The target is Sm protein F, a eukaryotic protein.

Target sequence: MSFVPLNPRPMLQSLINEDVLVRLKWGQTEYKGRLVSVDSYMNLQLSGTEEFIDGKSTGSLGEVLIRCNNVLWVSAYKNVEMKDVHMEES

Starting minibinder sequence: SPGEKEYYLVKKVKVKKEEYGKVDSILRELMRLVGIKEKKIEKLTKEIKRLIEKRNFAVIPLSDTAILIFQKDKKMNLYLLLLQEIPHQ

Backbone model:
């Protein structure tokens, strides 16, 4: 039985005002920045953003808007357990 | 539109630590369920497996309509949630 009590946007919204890592689909590019907003299309706005290419910092970009279609993945920078996410067994 | 997408859970998979050898095949099967093309599946599987080794949580937009979320608990059980956008009517 498929039933959807879980929506990905609230999970991302819980990271607002936290540092996140965002990996892009190409260019070996990652951004570290403070998550400012998540819109209804899951586009991300970061502030204080640092760019990394192949793991090496290439500079600060300040405020960056990242369209969801460019995102490979998003994770919390602190890499802590997200135990309160609703991942119950079916 | 009013600015939100709605998703439903297509599949949830729990992978115990001793079963991590199955993650590759599980990821591929999940991506096939939501219509990801084989060339893209090959690239994504490689990247997602690497990500799972390094992170305890991630949100992974697989396509314009499909999202994979993973999370590990303290016992290193891996939970994979496959979500797909509900079509507009």
């Amino acid at each position: 039985m498929s039933f959807v009590p879980l929506n990905p946007r609230p999970m991302l919204q819980s990271l607002i005002n936290e540092d996140v890592l965002v990996r892009l689909k190409w260019g070996q590019t990652e951004y570290k920045g403070r998550l400012v907003s998540v819109d209804s299309y899951m586009n991300l706005q970061l502030s204080g953003t640092e760019e990394f290419i192949d793991g090496k910092s290439t500079g600060s970009l300040g405020e960056v808007l990242i369209r969801c279609n460019n995102v490979l993945w998003v994770s919390a920078y602190k890499n802590v357990e997200m135990k309160d996410v609703h991942m119950e067994e079916s | 539109s009013p600015g939100e997408k709605e998703y439903y859970l297509v599949k949830k998979v729990k992978v115990k630590k001793e079963e991590y050898g199955k993650v590759d095949s599980i990821l591929r099967e999940l991506m096939r369920l939501v219509g990801i093309k084989e060339k893209k599946i090959e690239k994504l599987t490689k990247e997602i497996k690497r990500l799972i080794e390094k992170r305890n949580f991630a949100v992974i937009p697989l396509s314009d309509t499909a999202i994979l979320i993973f999370q590990k608990d303290k016992k290193m059980n891996l939970y994979l949630l496959l979500l797909q956008e509900i079509p507009h009517q």

All structures and binding outcomes here are computed predictions, with no experiments behind them.

## S1D at the N-terminus

How would S1D change the binder's interaction with the target? It is predicted to strengthen it greatly. The binder's S1 has no stable partner, whereas D1 hydrogen bonds to the target's S40, perhaps because a carboxylate is a strong acceptor. Binder Y7 and L9 also gain backbone hydrogen bonds to target N7 and V4, although some contacts with target Y77 and N79 go. This variant becomes the current lead.

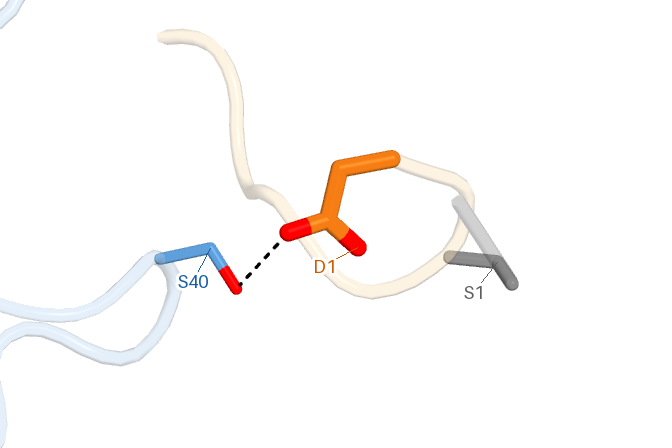
S1D beside target S40, with the old binder laid onto the new pose, the old side chain gray, the new one orange and the target residue blue. The close-ups each come from a single predicted structure, whose polar contacts are dashed; a bond that most other predictions lack is treated as absent in the text.

## I67Y in the third strand

Is I67Y likely to make the binder stickier? Yes, it is predicted to bind better than the current lead. Both side chains rest against the target's P8 and M42, and binder E4 loses touch with target S40. The aromatic ring may cover that nonpolar patch more fully, though no new partner explains the gain. I67Y joins S1D in the current lead.

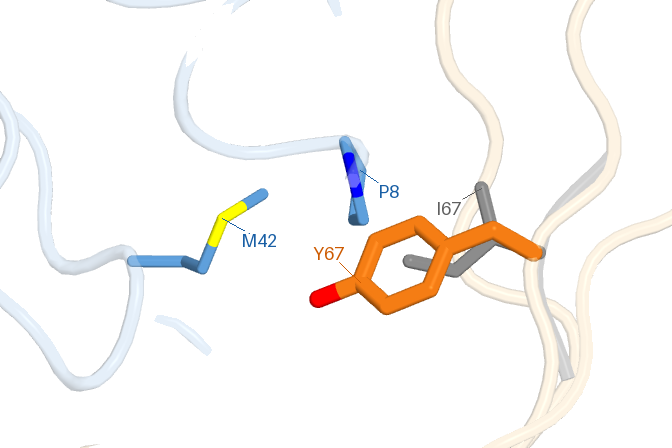
I67Y with the target's P8 and M42.

## K12L with F57L

If we introduce K12L and F57L, should the binder improve? No, expect a steep decline. In the first strand, L12 gives up the lysine's contact with target E89. In the second, L57 keeps the backbone hydrogen bond to target S75 but no longer reaches target V80. The lost charge, the lost ring or both could be responsible.

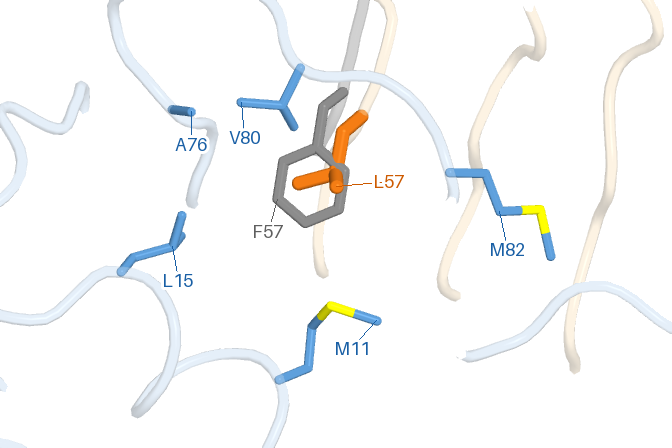
F57L among the target's M11, L15, A76, V80 and M82.

## L51F in the second helix

Should L51F count as a downgrade from the current lead? Yes, it is predicted to be a large one. The binder's L51 lies against the target's W73. With phenylalanine there, the modelled placement is too uncertain to read contacts from, so crowding by the larger ring is only a guess.

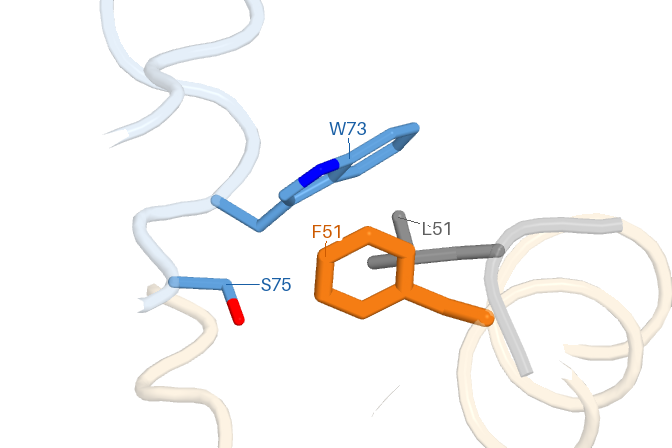
L51F beside the target's W73 and S75.

## R55N in the loop after the second helix

What would R55N do to the interaction? It is predicted to weaken it sharply. The binder's R55 hydrogen bonds to target S75 and the backbone of target A76, and leans on target Y77. Asparagine, apparently too short for that job, only rests against S75. Binder N56 picks up hydrogen bonds nearby, but the bond from binder F57's backbone to target S75 disappears.

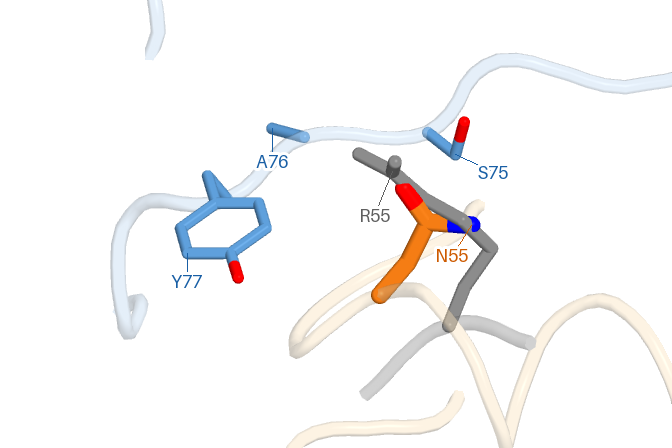
R55N with the target's S75, A76 and Y77.

## K43Y with L81W

Are K43Y and L81W likely to tighten the binder's grip? No, the predicted grip is much looser. Position 43, in the second helix, only grazes the target either way. In the fourth strand, W81 meets target P5 and V85, where leucine just brushed target L6 and M82. Meanwhile binder Y7 and Y8 lose contacts with the target's N-terminal segment, which the bulky tryptophan may displace, though neither replacement is tested alone.

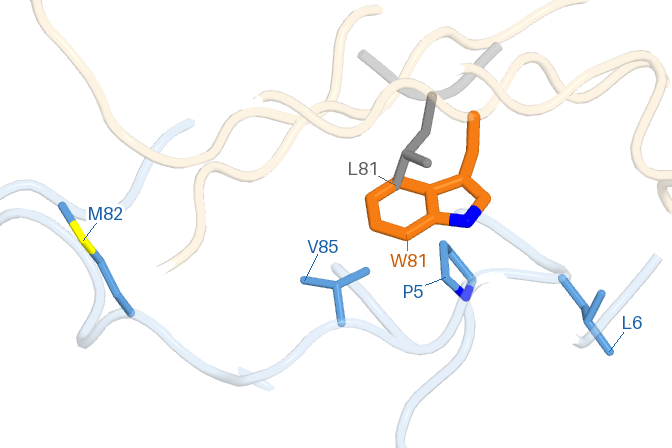
L81W amid the target's P5, L6, M82 and V85.

## L81E in the fourth strand

Should we expect L81E to improve the binder? No, expect a large decline. Glutamate loses even the leucine's faint contact with target L6 and M82. The binder shifts on the target, and the backbone bond between binder L9 and target V4 breaks. A charge probably sits poorly among these nonpolar neighbours.

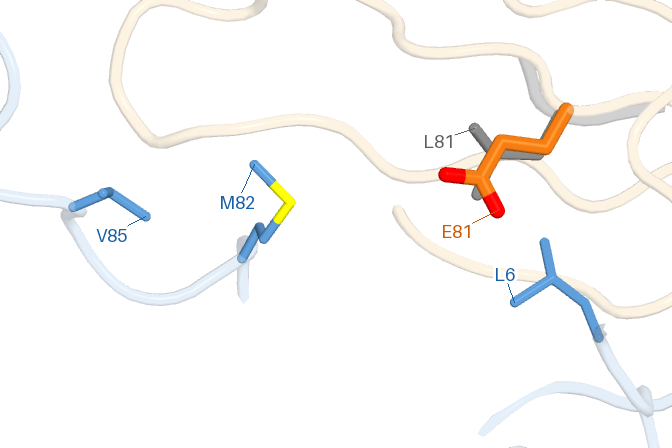
L81E near the target's L6, M82 and V85.

## R55F with L83M

Is the variant with R55F and L83M a step down from the current lead? Yes, the prediction puts it far below. In the loop, F55 spreads over target L21, S75, A76 and Y77 but cannot make the arginine's hydrogen bonds. In the fourth strand, M83 keeps target L6 and P8 and adds N7. Binder L9 and F57 both lose backbone bonds to the target, suggesting that broader packing does not repay those losses.

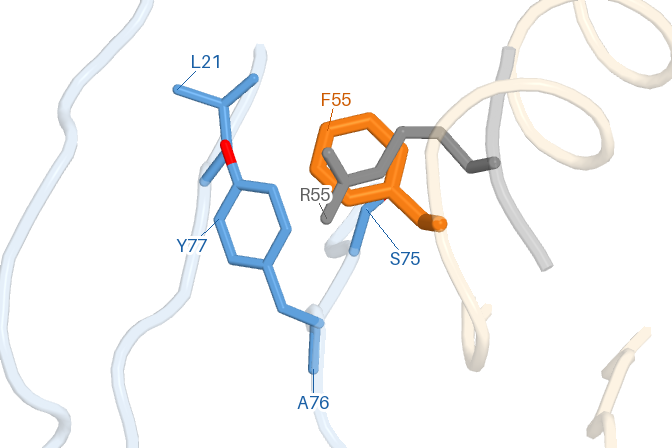
R55F with the target's L21, S75, A76 and Y77.

## R55N with L81N

How would R55N and L81N together affect binding? They are predicted to weaken it greatly. The binder's N55 again lacks the arginine's hydrogen bonds, and its F57 again loses the bond to target S75. Binder N81 settles against target L6, but this does not rescue a loop replacement that already fares badly alone.

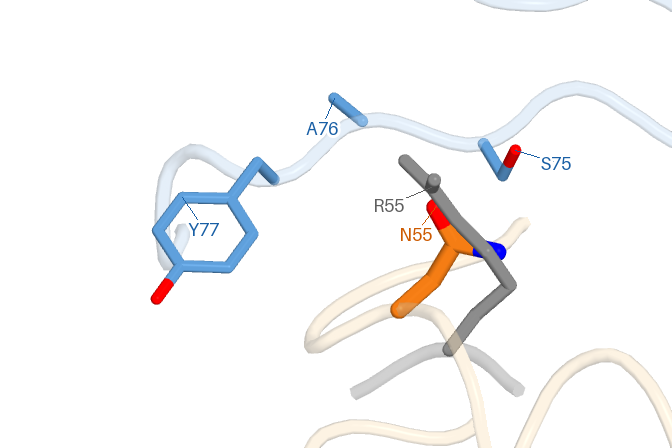
R55N in the paired variant, beside the target's S75, A76 and Y77.

## I69F in the third strand

Is I69F likely to make the binder stickier? No, it is modelled as far less sticky. Phenylalanine touches target M11 just as isoleucine does. Elsewhere, binder Y7 and L9 lose their bonds to target N7 and V4, and binder L83 leaves target P8. The extra bulk may push the target's N-terminal segment out of place.

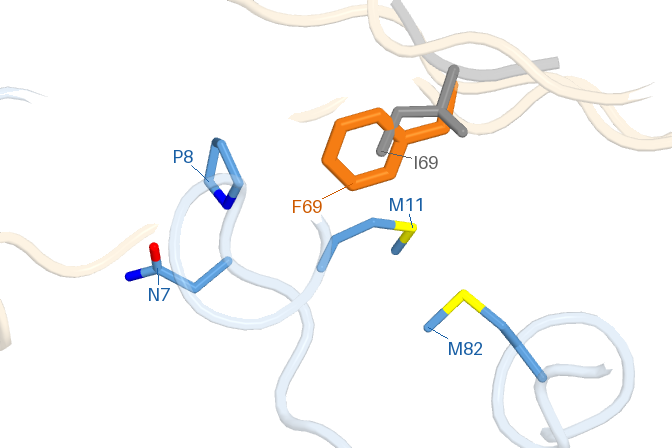
I69F among the target's N7, P8, M11 and M82.

## P2I in the opening loop

If we introduce P2I, should we expect a better binder? No, expect a much worse one. Neither residue holds a lasting contact with the target, so the contacts do not explain this. Proline's rigidity may help shape the loop.

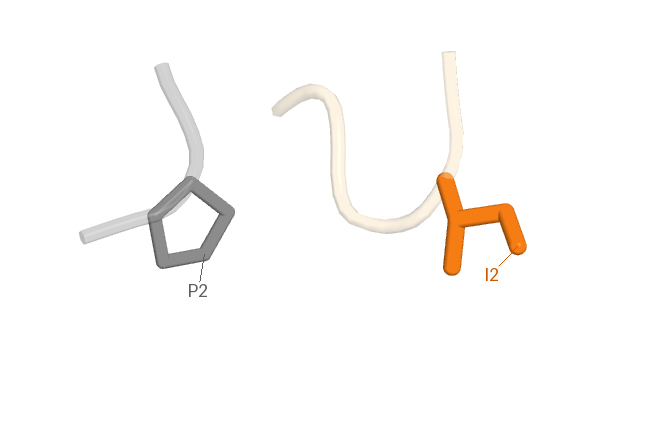
P2I, with the old binder laid onto the new pose and no target residue close enough to draw.

## F57Y in the second strand

Would F57Y be a downgrade? Yes, it is predicted to be a severe one. Tyrosine keeps the backbone bond to target S75 but, like leucine earlier, loses target V80. Binder K54, R55 and N56 gain hydrogen bonds, to no avail. The site seems to prefer a full ring without a polar hydroxyl.

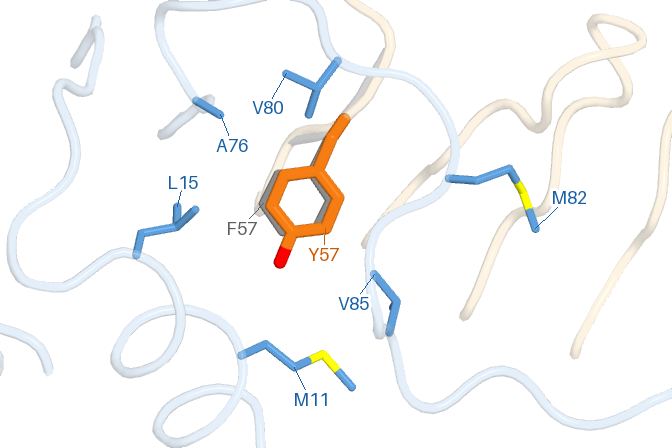
F57Y surrounded by the target's M11, L15, A76, V80, M82 and V85.

## N56S with P61F

How would N56S and P61F change the interaction? They are predicted to strengthen it. In the loop, S56 only skims target N79, as asparagine did. In the second strand, P61 touches just target V71, while F61 also reaches target L12, M42, L72 and V74. It also forms a backbone hydrogen bond with L72, and unlike proline it has an amide hydrogen to donate. The contacts change at position 61, but no variant separates the two replacements. Both enter the current lead.

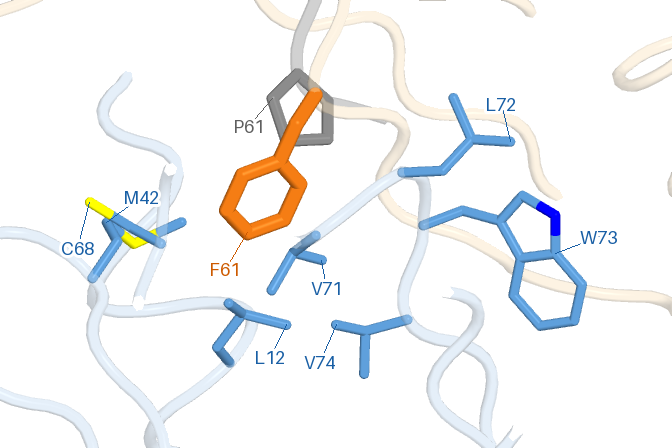
P61F with the target's L12, M42, C68 and V71 through V74.

## K12E in the first strand

Is K12E likely to help the binder stick? No, predicted binding is much weaker. In the current lead, K12 hydrogen bonds to the backbone of target H86 and M87 and lies against target M87 and E89. Glutamate merely brushes target E88. It cannot donate those bonds, and the target's acidic tail probably repels it.

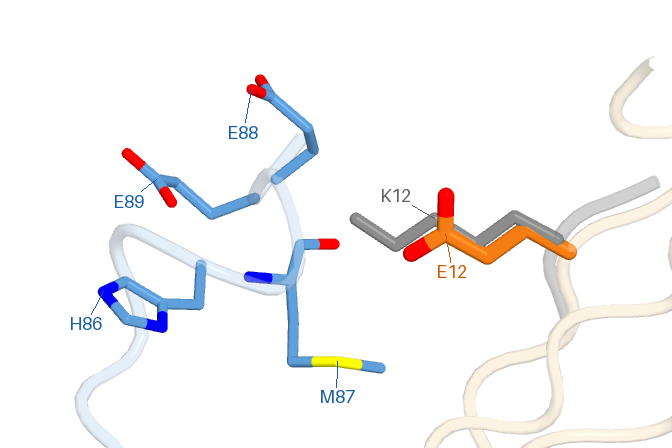
K12E beside the target's H86, M87, E88 and E89.

## K12Y with R55L

Should we expect an improvement from K12Y and R55L? No, expect a large drop. Binder Y12 still touches target M87, and binder L55 hardly reaches target S75. Both positions lose their hydrogen bonds to the target's backbone, and binder F61 slips off target L12. Either replacement could account for the result.

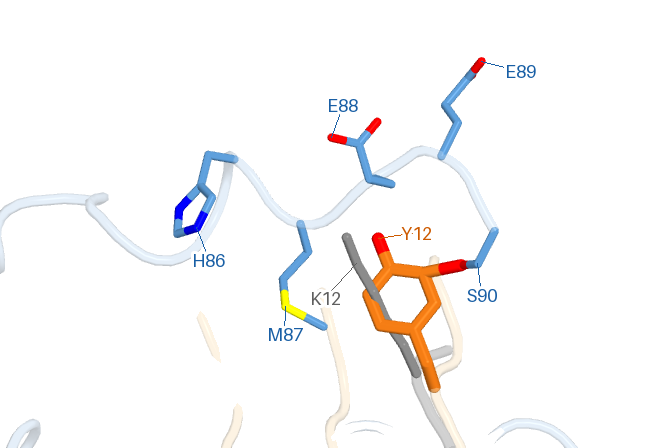
K12Y with the target's H86 through S90.

## L44K in the second helix

Should L44K be considered a downgrade? No, it is predicted to be essentially a lateral move. The binder's L44 only grazes target L72, and lysine finds no regular partner. Binder S56 gains hydrogen bonds while binder E47 and R55 lose some packing. The position looks peripheral, and the current lead keeps L44.

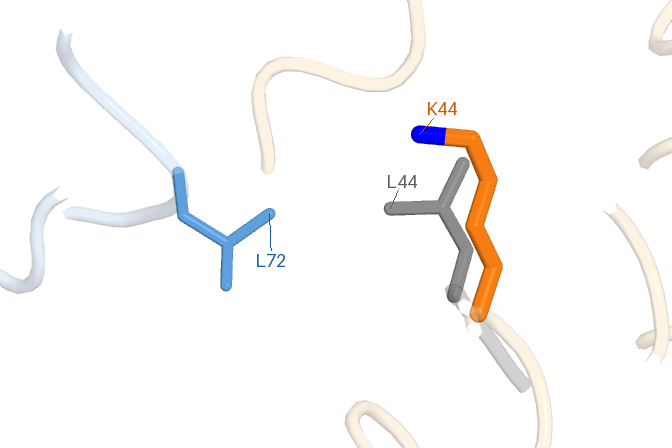
L44K near the target's L72.

## K12E with L80I

What would K12E and L80I do to binding? They are expected to weaken it substantially. Binder E12 again gives up the lysine's hold on the target's tail. Position 80, in the fourth strand, has no steady partner as leucine or isoleucine. Since K12E alone fares about as poorly, it is the likelier cause.

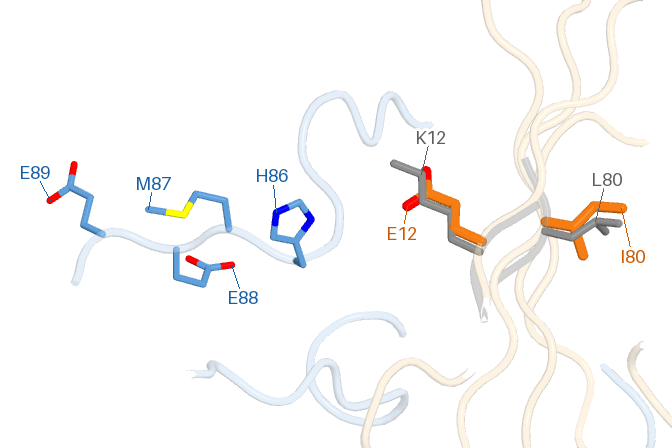
K12E and L80I, with the target's H86 through E89.

## K43M with L51K

Are K43M and L51K likely to make the binder stickier? No, it is predicted to be far less sticky. In the second helix, M43 loses a faint contact with target K25, while K51 still lies on target W73. Binder Y7, L9 and F57 all lose backbone bonds. Lysine may be a poorer match for that tryptophan than compact, nonpolar leucine, but its effect is not isolated.

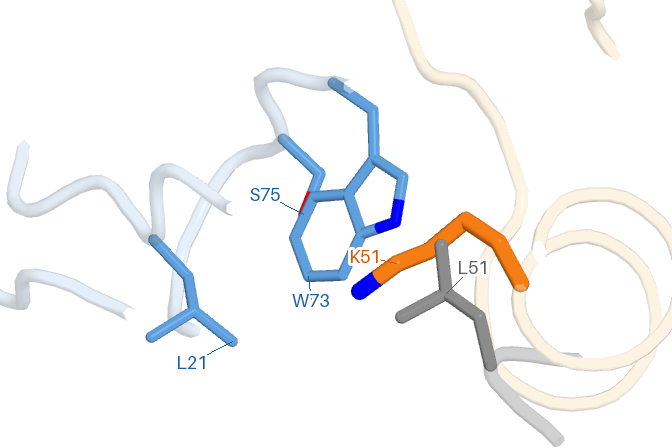
L51K with the target's L21, W73 and S75.

## G3K in the opening loop

If we introduce G3K, should the binder improve? No, expect a sharp decline. Glycine sits just within reach of target S40 and Y41, while lysine makes no lasting contact. Binder Y7 and L9 lose their bonds to target N7 and V4, and binder Y8 leaves target F3. The loop may need glycine's small size or backbone freedom.

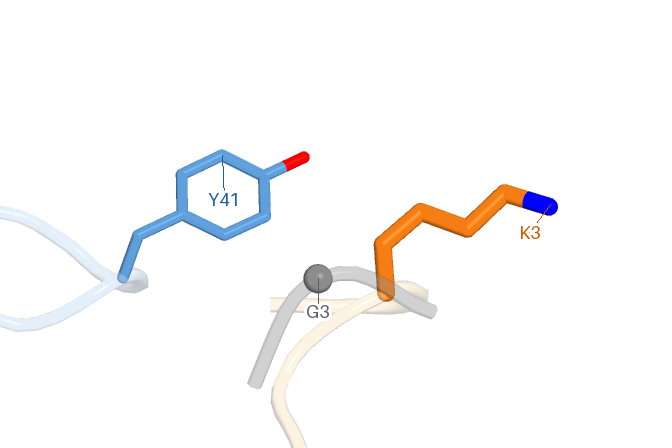
G3K beside the target's Y41.

## What this target wants

The best design overall carries S1D, N56S, P61F and I67Y. It is predicted to bind far better than the starting design, with a confidently modelled interface.

Final sequence: DPGEKEYYLVKKVKVKKEEYGKVDSILRELMRLVGIKEKKIEKLTKEIKRLIEKRSFAVIFLSDTAYLIFQKDKKMNLYLLLLQEIPHQ

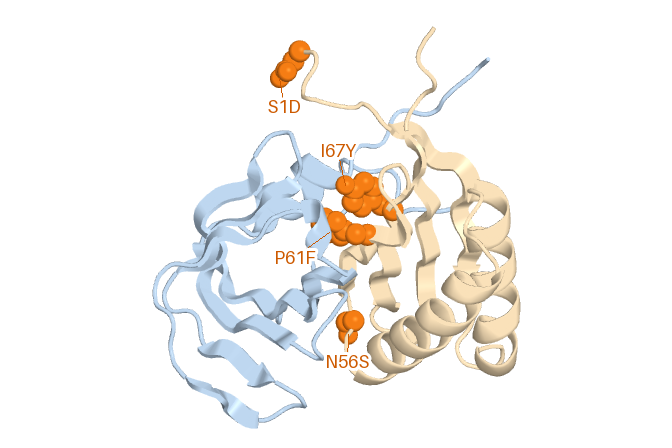
The final complex, with the target pale blue, the binder pale orange and the side chains that differ from the start as orange spheres.

The predictions favor a binder that pairs its backbone with two stretches of the target. Binder Y7 and L9 hold target V4, L6 and N7, while binder F57, V59 and F61 run along target S75, V74 and L72. Many of the poorer variants disturb one of these pairings, often through a replacement elsewhere.

For the nonpolar surface around target P8, L12, M42 and V74, they favor aromatic side chains: tyrosine at binder position 67 and phenylalanine at 61, the latter tested only alongside S56. Bigger is not always better, since binder L51, F57, I69 and L81 are best left alone among the options tried.

At the edges, they favor long, positively charged hydrogen bond donors, with binder K12 at the target's acidic tail and binder R55 at the backbone of target A76. The binder's opening loop does best with aspartate at 1, proline at 2 and glycine at 3. The changes to avoid are replacing that proline or glycine, giving up K12 or R55, and adding bulk or charge at binder positions 51, 69 and 81.